The target is an archaeal phosphoribosylglycinamide formyltransferase 1.

Target sequence: MKKIGWFTTARGPGSLNLYNTMIERMDSGDINAELAFVFINRDIKDNVYRAEIVNSAEKRGIPVIILPSDNFEPALKKSNLSEWRNKYGEKLREKIDCYHMDFGVLAGYMLIFDDATCIKYPLINLHPALPDTYKGTWMEIVGQVIDNSDESYGSMVHICSPELDRGDTIAYDSFPVAPVAGDGSRDEKIQNVRAEESRREAPLLMETIKMLVNGEISLKDGHLYDPEGRRMETYPCLADRINSKIN

Starting binder sequence: MKISEAKTEDDAEIVGHELAEEFVKKHGEEEMEKFLAELIEKHPENEDVLLIIEKSIIRKFKQ

Here is the predicted structure of the unmutated complex.
Amino acid sequence: MKKIGWFTTARGPGSLNLYNTMIERMDSGDINAELAFVFINRDIKDNVYRAEIVNSAEKRGIPVIILPSDNFEPALKKSNLSEWRNKYGEKLREKIDCYHMDFGVLAGYMLIFDDATCIKYPLINLHPALPDTYKGTWMEIVGQVIDNSDESYGSMVHICSPELDRGDTIAYDSFPVAPVAGDGSRDEKIQNVRAEESRREAPLLMETIKMLVNGEISLKDGHLYDPEGRRMETYPCLADRINSKIN
Amino acid sequence: MKISEAKTEDDAEIVGHELAEEFVKKHGEEEMEKFLAELIEKHPENEDVLLIIEKSIIRKFKQ
Repeated sequence: MKKIGWFTTARGPGSLNLYNTMIERMDSGDINAELAFVFINRDIKDNVYRAEIVNSAEKRGIPVIILPSDNFEPALKKSNLSEWRNKYGEKLREKIDCYHMDFGVLAGYMLIFDDATCIKYPLINLHPALPDTYKGTWMEIVGQVIDNSDESYGSMVHICSPELDRGDTIAYDSFPVAPVAGDGSRDEKIQNVRAEESRREAPLLMETIKMLVNGEISLKDGHLYDPEGRRMETYPCLADRINSKIN
Repeated sequence: MKISEAKTEDDAEIVGHELAEEFVKKHGEEEMEKFLAELIEKHPENEDVLLIIEKSIIRKFKQ
């Protein structure tokens, strides 16, 4: 059975939704995996969503690892953010090194990992853009999709790498823009497209996790391989799987 | 939106984008660490928003 490291800041309801969706898929047998641990970079006392994740994990016997980043080495953080990131990553690795994970999932995890952590662990992240297209925040990306009259849009799941947002694409989602955006103002179009993308994120992440768990794709040393062990040169669109889950 | 008002992940992205836009209009990438250090000092409890700002600034200078 595959073991997954679950990394989250658990800032808000989106993080809780990702966690709950994963638990539901595990309980139903749709995803045949276990959570090796839940890593949280904030103290649980100040957030109801974080507390709910911790309570659920503890009731299920899932280790919860808390390393509050907001009060870690504050003098260093002020004087040298890059070195702070390295020191935080060192402590993070010390806390998780006793657990086996086949891969880790960034599920509402809002910090940037240091290079050593990205190199040591196979980590996956969702990014709200099609592969090899726009860079930026979701707002910047969706704005460009609308302004350029792109035919399709969607999110992707990629390997985390030392270079921000540059790891190999594992899988992506795609939906037609025009019918989703509608005929309103630019802002209305952006909100409609973002809303559709948002409701598709958890399904995309779950179907990607399922592919990794089932061995349809495997992740080794920052690269992707098919079931025959050949380096993958393409990545699947999961739109059909996602559509069957949300419709 | 102010940093202190960012409650959700989407709020953090919005604030991060807006502050990164303001930064790149006035400053070079070499000034980013000082800018972030000052914001961290002012808003220590909202650090994840500040690191989104860093991410957005890096992306804008790399394009």

Every structure and binding outcome described here is a computational prediction, and none has been measured.

## Round 1: E9S/D10S

The predicted binding outlook for E9S/D10S is negative. In helix 1 of the starting binder, Glu9 lies against the target's Arg11 and Gly12 and hydrogen bonds to Gly12 and Ser15, while Asp10 forms a salt bridge with target Arg194. Serine is short and uncharged, so it probably cannot replace these interactions, though the variant cannot be placed reliably enough to check. The starting design remains the parent sequence.

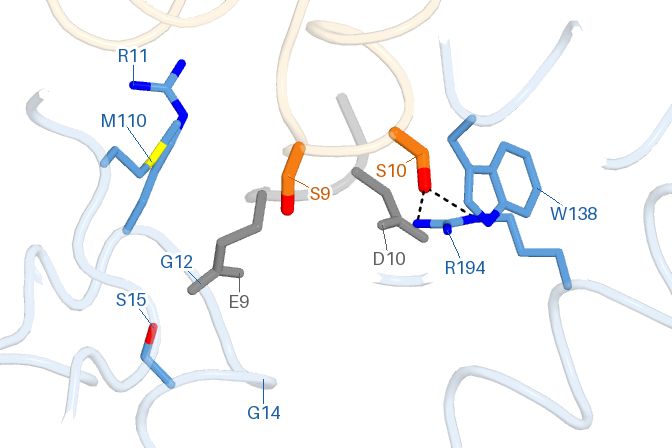
E9S/D10S near target Arg11, Gly12, Ser15 and Arg194, with old side chains in gray, new ones in orange and target residues in blue. These views use one predicted model apiece and draw its polar contacts as dashes; a bond that most other predictions lack is treated as absent in the text.

## Round 2: K62Q/Q63A

Against the target, the K62Q/Q63A variant is predicted to perform better than the parent sequence. At the end of the binder's helix 3, Lys62 has no lasting contact, whereas Gln62 hydrogen bonds to the backbone of target Leu164. Ala63 still rests against target Lys135 but gives up the hydrogen bond that Gln63 makes to its backbone. The new bond at 62 is a plausible source of the gain, although the edits come together and contacts shift elsewhere too. Both are carried forward.

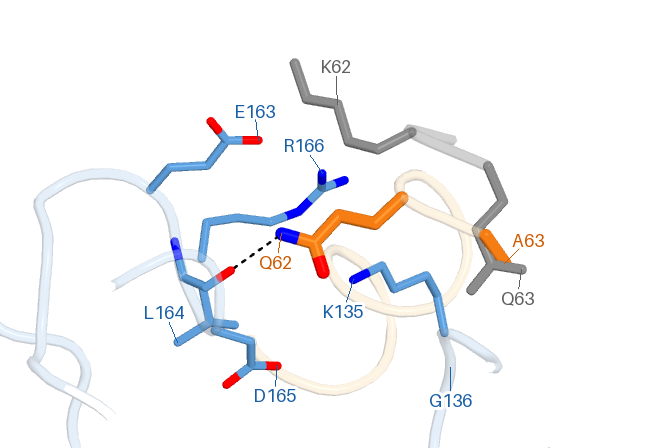
K62Q/Q63A beside target Lys135, Gly136 and Leu164.

## Round 3: E13D/E47Y/I58V

With E13D/E47Y/I58V, the binder may well bind less avidly, according to the prediction. In the parent sequence, Glu13 leans on target Trp138 and Ile58 on target Leu164, and the edits shorten each by a carbon. The binder's Glu47, in helix 3, hydrogen bonds to target Ser69 and pairs with Lys77, a salt bridge that tyrosine cannot make. No dependable arrangement emerges to separate these effects, and the edits are dropped.

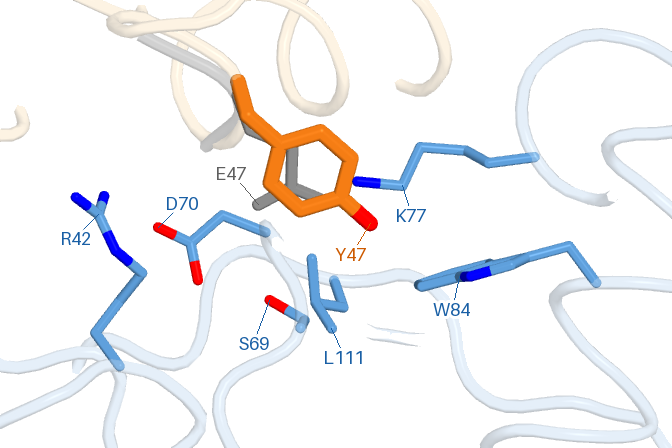
E47Y among target Ser69, Asp70, Lys77, Trp84 and Leu111.

## Round 4: H17D/E47Y/K55L

The H17D/E47Y/K55L variant is predicted to bind far more weakly than the parent sequence. The binder's His17 hydrogen bonds to target Thr137 and lies against Met139 and Glu140, so aspartate could bring like charges together. The binder's Lys55 runs along target Leu111, Ile112 and Leu164 and bonds to the backbone of Tyr109 and Met110. Leucine keeps the hydrocarbon but lacks that bonding tip, and Tyr47 again removes an acid. With the variant's position uncertain, these remain inferences. The parent sequence stands.

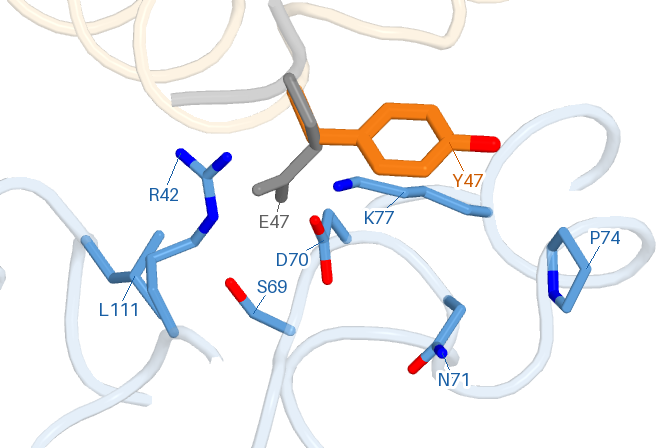
E47Y with target Arg42, Ser69, Asp70 and Lys77.

## Round 5: V49F

Modeling suggests that, upon V49F, the binder loses affinity for the target. Val49 in helix 3 only grazes target Arg11, while phenylalanine settles against both Arg11 and Met110. Meanwhile, the binder's Glu9 loses its contact with target Gly12 and its bonds to the backbone there and at Ser15. The ring seems to win local contact by disturbing a more useful polar network. Valine stays.

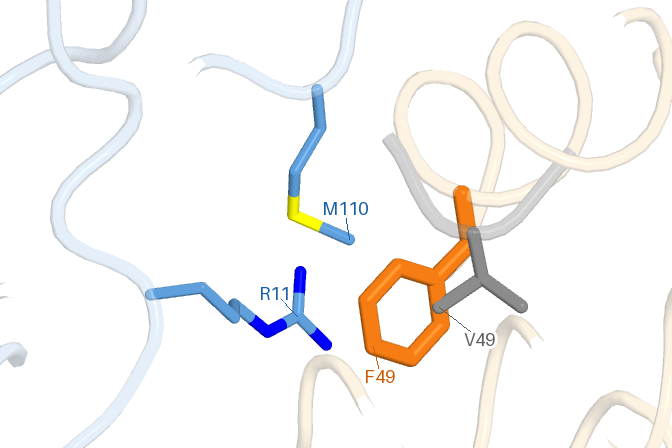
V49F next to target Arg11 and Met110.

## Round 6: E33F/K60L

The model suggests that E33F/K60L leaves affinity far lower than before. Glu33, in the binder's helix 2, touches target Leu81, a reasonable neighbor for phenylalanine. Lys60, in helix 3, forms a salt bridge with target Glu140 that leucine cannot keep. That missing charge is a likely cost, but the modeled complex is too uncertain to clear either edit. Neither is retained.

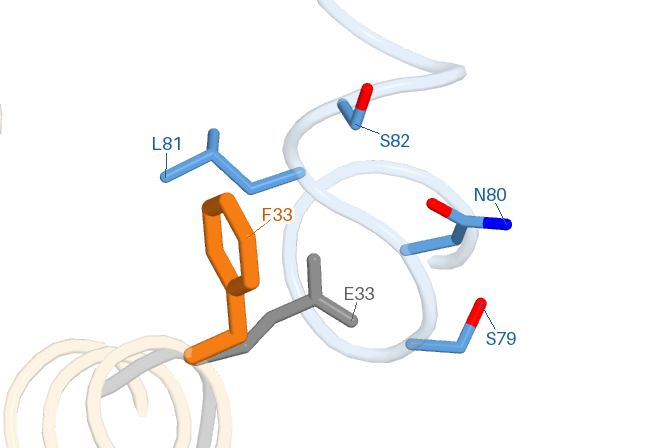
E33F near target Asn80, Leu81 and Ser82.

## Round 7: E41Q/E45L

For E41Q/E45L, the computed binding outlook is unfavorable. Glu41 in the binder's helix 2 pairs with target Lys78, and glutamine preserves its shape without its charge. Glu45, in the following loop, just brushes target Arg42, so leucine removes a second acid near a basic residue. Weaker electrostatic attraction would fit, although no reliable binding mode is found. The parent sequence is unchanged.

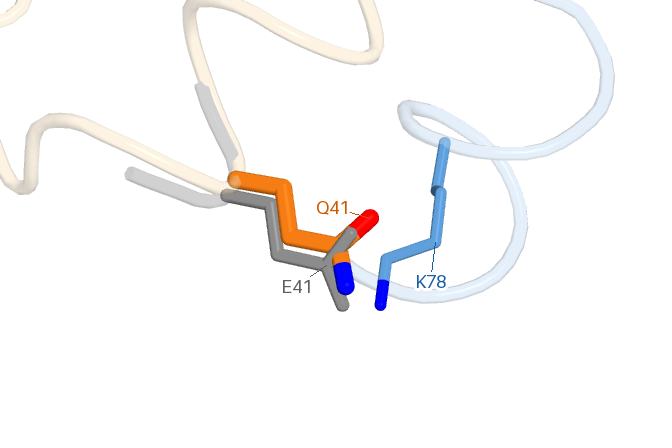
E41Q beside target Lys78, with the variant laid onto the earlier design's pose.

## Round 8: E13D/H17D/E47Y

The E13D/H17D/E47Y variant is expected to perform worse against the target than the parent sequence. The binder's shorter Asp13 hardly reaches target Trp138, Asp17 loses the hydrogen bond to target Thr137, and Ile14 comes away from target Met139. Tyr47 gives up the salt bridge to target Lys77, but keeps a bond to Ser69 and spreads over Lys77, Trp84 and Leu111. Helix 1 thus loses contact while position 47 gains some, which hints that the cost lies in helix 1. All three edits are set aside.

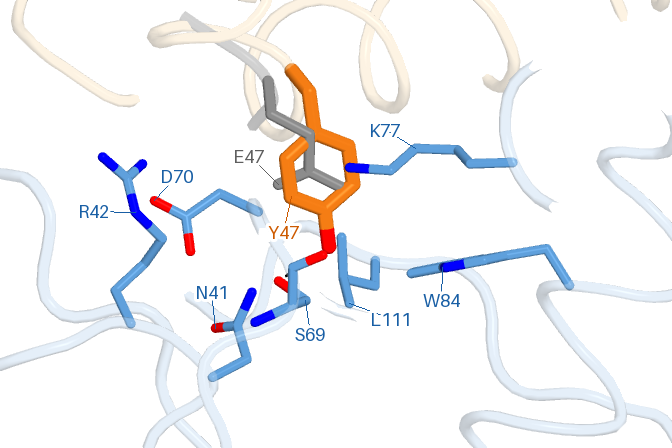
E47Y against target Ser69, Asp70, Lys77, Trp84 and Leu111.

## Round 9: K55W/I58W/Q62G

With K55W/I58W/Q62G, the modeled binder may well bind much less avidly. All three original side chains in helix 3 meet target Leu164, Lys55 and Ile58 through close contact and Gln62 through a backbone hydrogen bond. Two tryptophans could overcrowd this patch, while glycine removes a bonding side chain and tends to loosen a helix. The variant finds no convincing placement and is discarded.

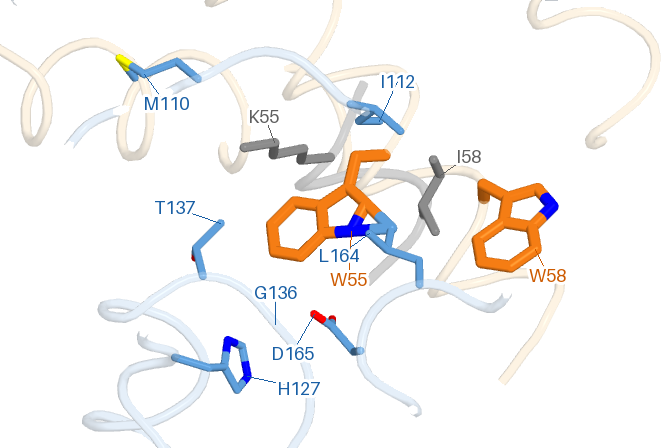
K55W and I58W near target Met110, Ile112 and Leu164.

## Round 10: I40V/K60I

Set against the parent sequence, I40V/K60I is computed to bind far more weakly. Valine trims the binder's Ile40, which rests on target Lys77 from helix 2, and isoleucine at 60 cannot pair with target Glu140. The variant's contacts are unresolved, but this is another large drop that includes losing Lys60, which adds to the suspicion that its charge matters. Neither edit is kept.

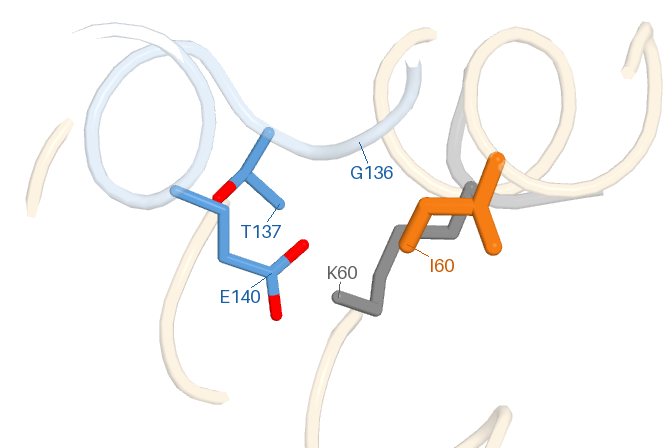
K60I beside target Gly136, Thr137 and Glu140.

## Round 11: L51E

Modeling suggests that the binder gains affinity upon L51E. Leu51, in helix 3, contacts only target Leu111. Glutamate keeps that contact and adds salt bridges to target Arg42 and Lys77, along with a hydrogen bond to Ser69, which the binder's Glu47 relinquishes. The site is a hydrophobic patch with a basic rim, and glutamate appears to serve both with its hydrocarbon stem and charged tip. This single edit joins the parent sequence.

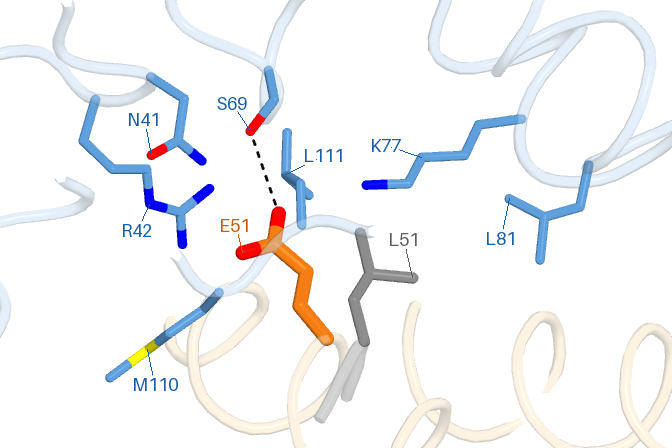
L51E among target Arg42, Ser69, Lys77 and Leu111.

## Round 12: L19V/E47Y/A63Q

The model suggests that L19V/E47Y/A63Q leaves affinity far higher than before. Tyr47 trades the salt bridge with target Lys77 for broad contact with Lys77, Leu81, Trp84 and Leu111, and its backbone bonds to target Asp70. The restored Gln63 recovers its hydrogen bond to the backbone of target Lys135. The binder's position 19, in helix 1, makes no persistent contact with either side chain.

E47Y also appears in three losing variants, so context matters. Here His17 and Glu13 are intact, and Glu51 may supply the negative charge that position 47 gives up. No variant isolates the tyrosine, however, so the credit belongs to the set, and all three edits are carried forward.

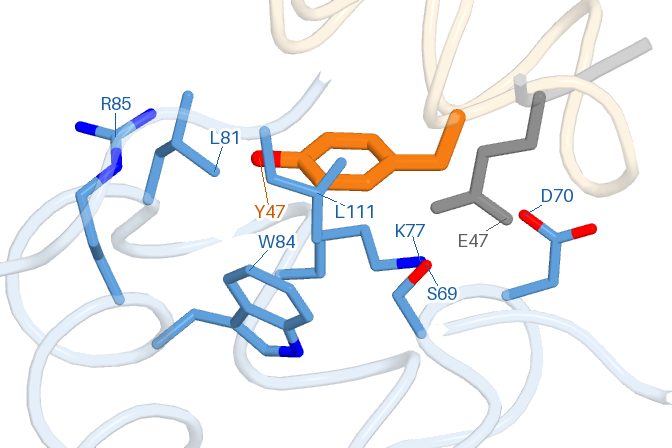
E47Y surrounded by target Asp70, Lys77, Leu81, Trp84 and Leu111.

## Round 13: E9K/E54K

The predicted binding outlook for E9K/E54K is strongly negative. The binder's Glu9 hydrogen bonds to the backbone of target Arg11 and Gly12 and to Ser15, while Glu54 in helix 3 pairs with target Arg85. Lysine cannot accept those hydrogen bonds, and both edits put positive charge near an arginine. Repulsion is a natural inference, though there is no trustworthy pose to confirm it. Both glutamates stay.

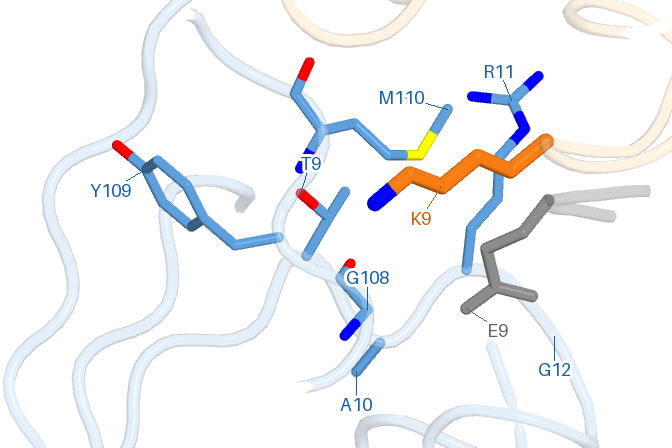
E9K near target Thr9, Arg11 and Gly12, with the variant laid onto the earlier design's pose.

## Round 14: D48V/Q62R

Against the target, D48V/Q62R is predicted to perform far worse than the parent sequence. Asp48, in the binder's helix 3, forms salt bridges with target Arg11 and Arg42. Valine still touches target Thr9, Arg42 and Met110 but leaves those charges without this partner. Arg62 loses glutamine's bond to target Leu164, bonding instead through its own backbone to target Arg166. Either loss could contribute, and neither edit is adopted.

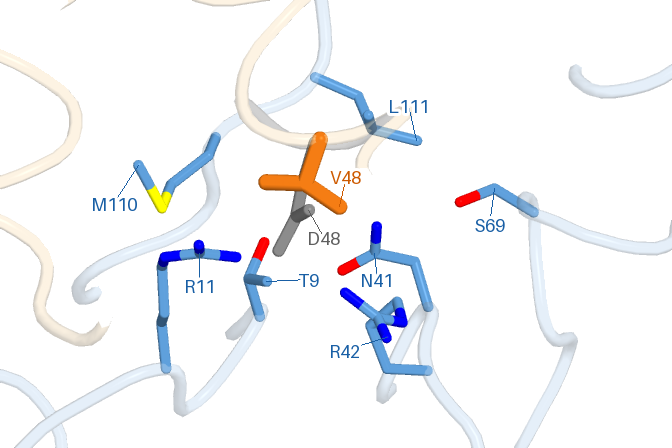
D48V among target Thr9, Arg11, Arg42 and Met110.

## Round 15: T8V/Y47I/E54D

With T8V/Y47I/E54D, the prediction is that the binder may well bind far less avidly. Val8, in the binder's opening loop, keeps threonine's contacts with target Gly12 and Pro13, and Asp54 keeps glutamate's with target Arg85 and Ile112. Ile47 still meets target Lys77, Trp84 and Leu111 and picks up Ser69, but loses Leu81 and the backbone bond to Asp70. The ring may fill this site better, yet such modest changes do not fully explain so large a drop. The parent sequence stands.

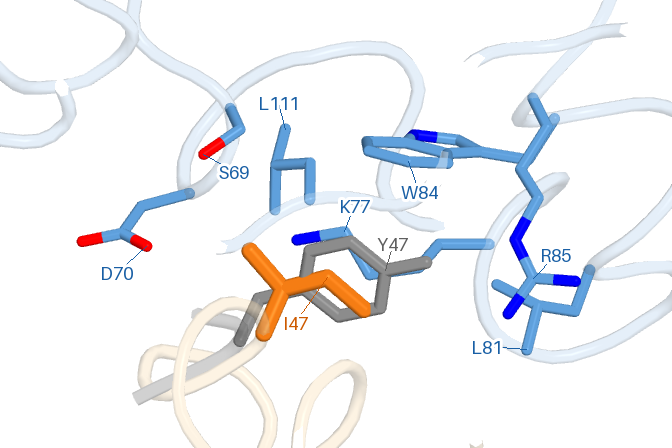
Y47I with target Ser69, Asp70, Lys77, Leu81, Trp84 and Leu111.

## Round 16: K60N/Q62I

Compared with the parent sequence, K60N/Q62I is expected to bind much more weakly. Asn60 offers target Glu140 a neutral hydrogen bond in place of a salt bridge. Ile62 loses the bond to target Leu164 and only skims Arg166. The binder's Arg59 also leaves Leu164, and its Gln63 loses the bond to target Lys135, suggesting that the whole end of helix 3 loosens. These edits are dropped.

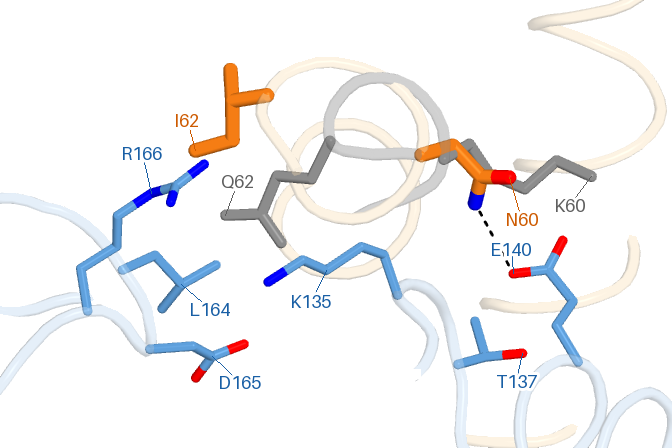
Q62I and K60N near target Lys135, Glu140, Leu164 and Arg166.

## What the target wants

The best design is the round 12 variant, which carries L19V/E47Y/L51E/K62Q relative to the start. It has a confidently modeled interface and is predicted to bind far better than the starting binder.

Final binder sequence: MKISEAKTEDDAEIVGHEVAEEFVKKHGEEEMEKFLAELIEKHPENYDVLEIIEKSIIRKFQQ

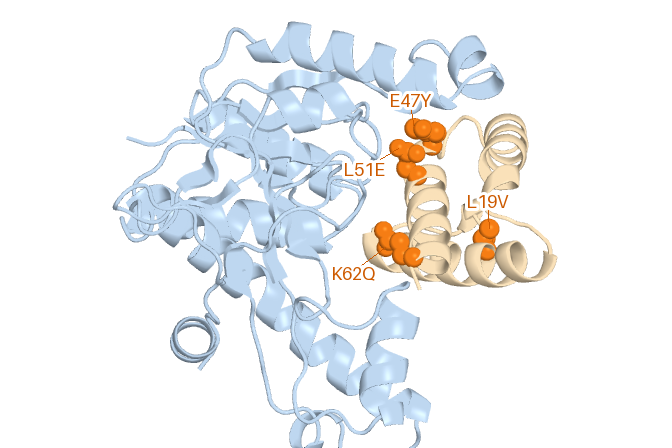
The whole final complex, with the target in pale blue, the binder in pale orange and the side chains that differ from the start as orange spheres.

The predictions favor acidic binder residues facing the target's basic surface: Glu9 at the Arg11 to Ser15 stretch, Asp10 at Arg194, Glu41 at Lys78 and Asp48 between Arg11 and Arg42. Glu51, the only gain traced to a single edit, ends up joining Glu54 at target Arg85. Where the target is acidic, the preference reverses, with the binder's Arg59 facing Asp165 and Lys60 facing Glu140.

Between these charges, the favored design places an aromatic Tyr47 against target Leu81, Trp84 and Leu111, and Ile58 and the long Lys55 against target Leu164. In helix 1, the binder's Glu13 and His17 reach the target's Thr137 to Glu140 segment. At the C-terminus, Gln62 and Gln63 hydrogen bond to the target's backbone.

The predictions argue against neutralizing or reversing the paired charges, shortening the helix 1 side chains, replacing Gln62, and adding bulky rings at 49, 55 or 58. Apart from V49F, these warnings come from combined edits, so they are firmer as a pattern than at any one position.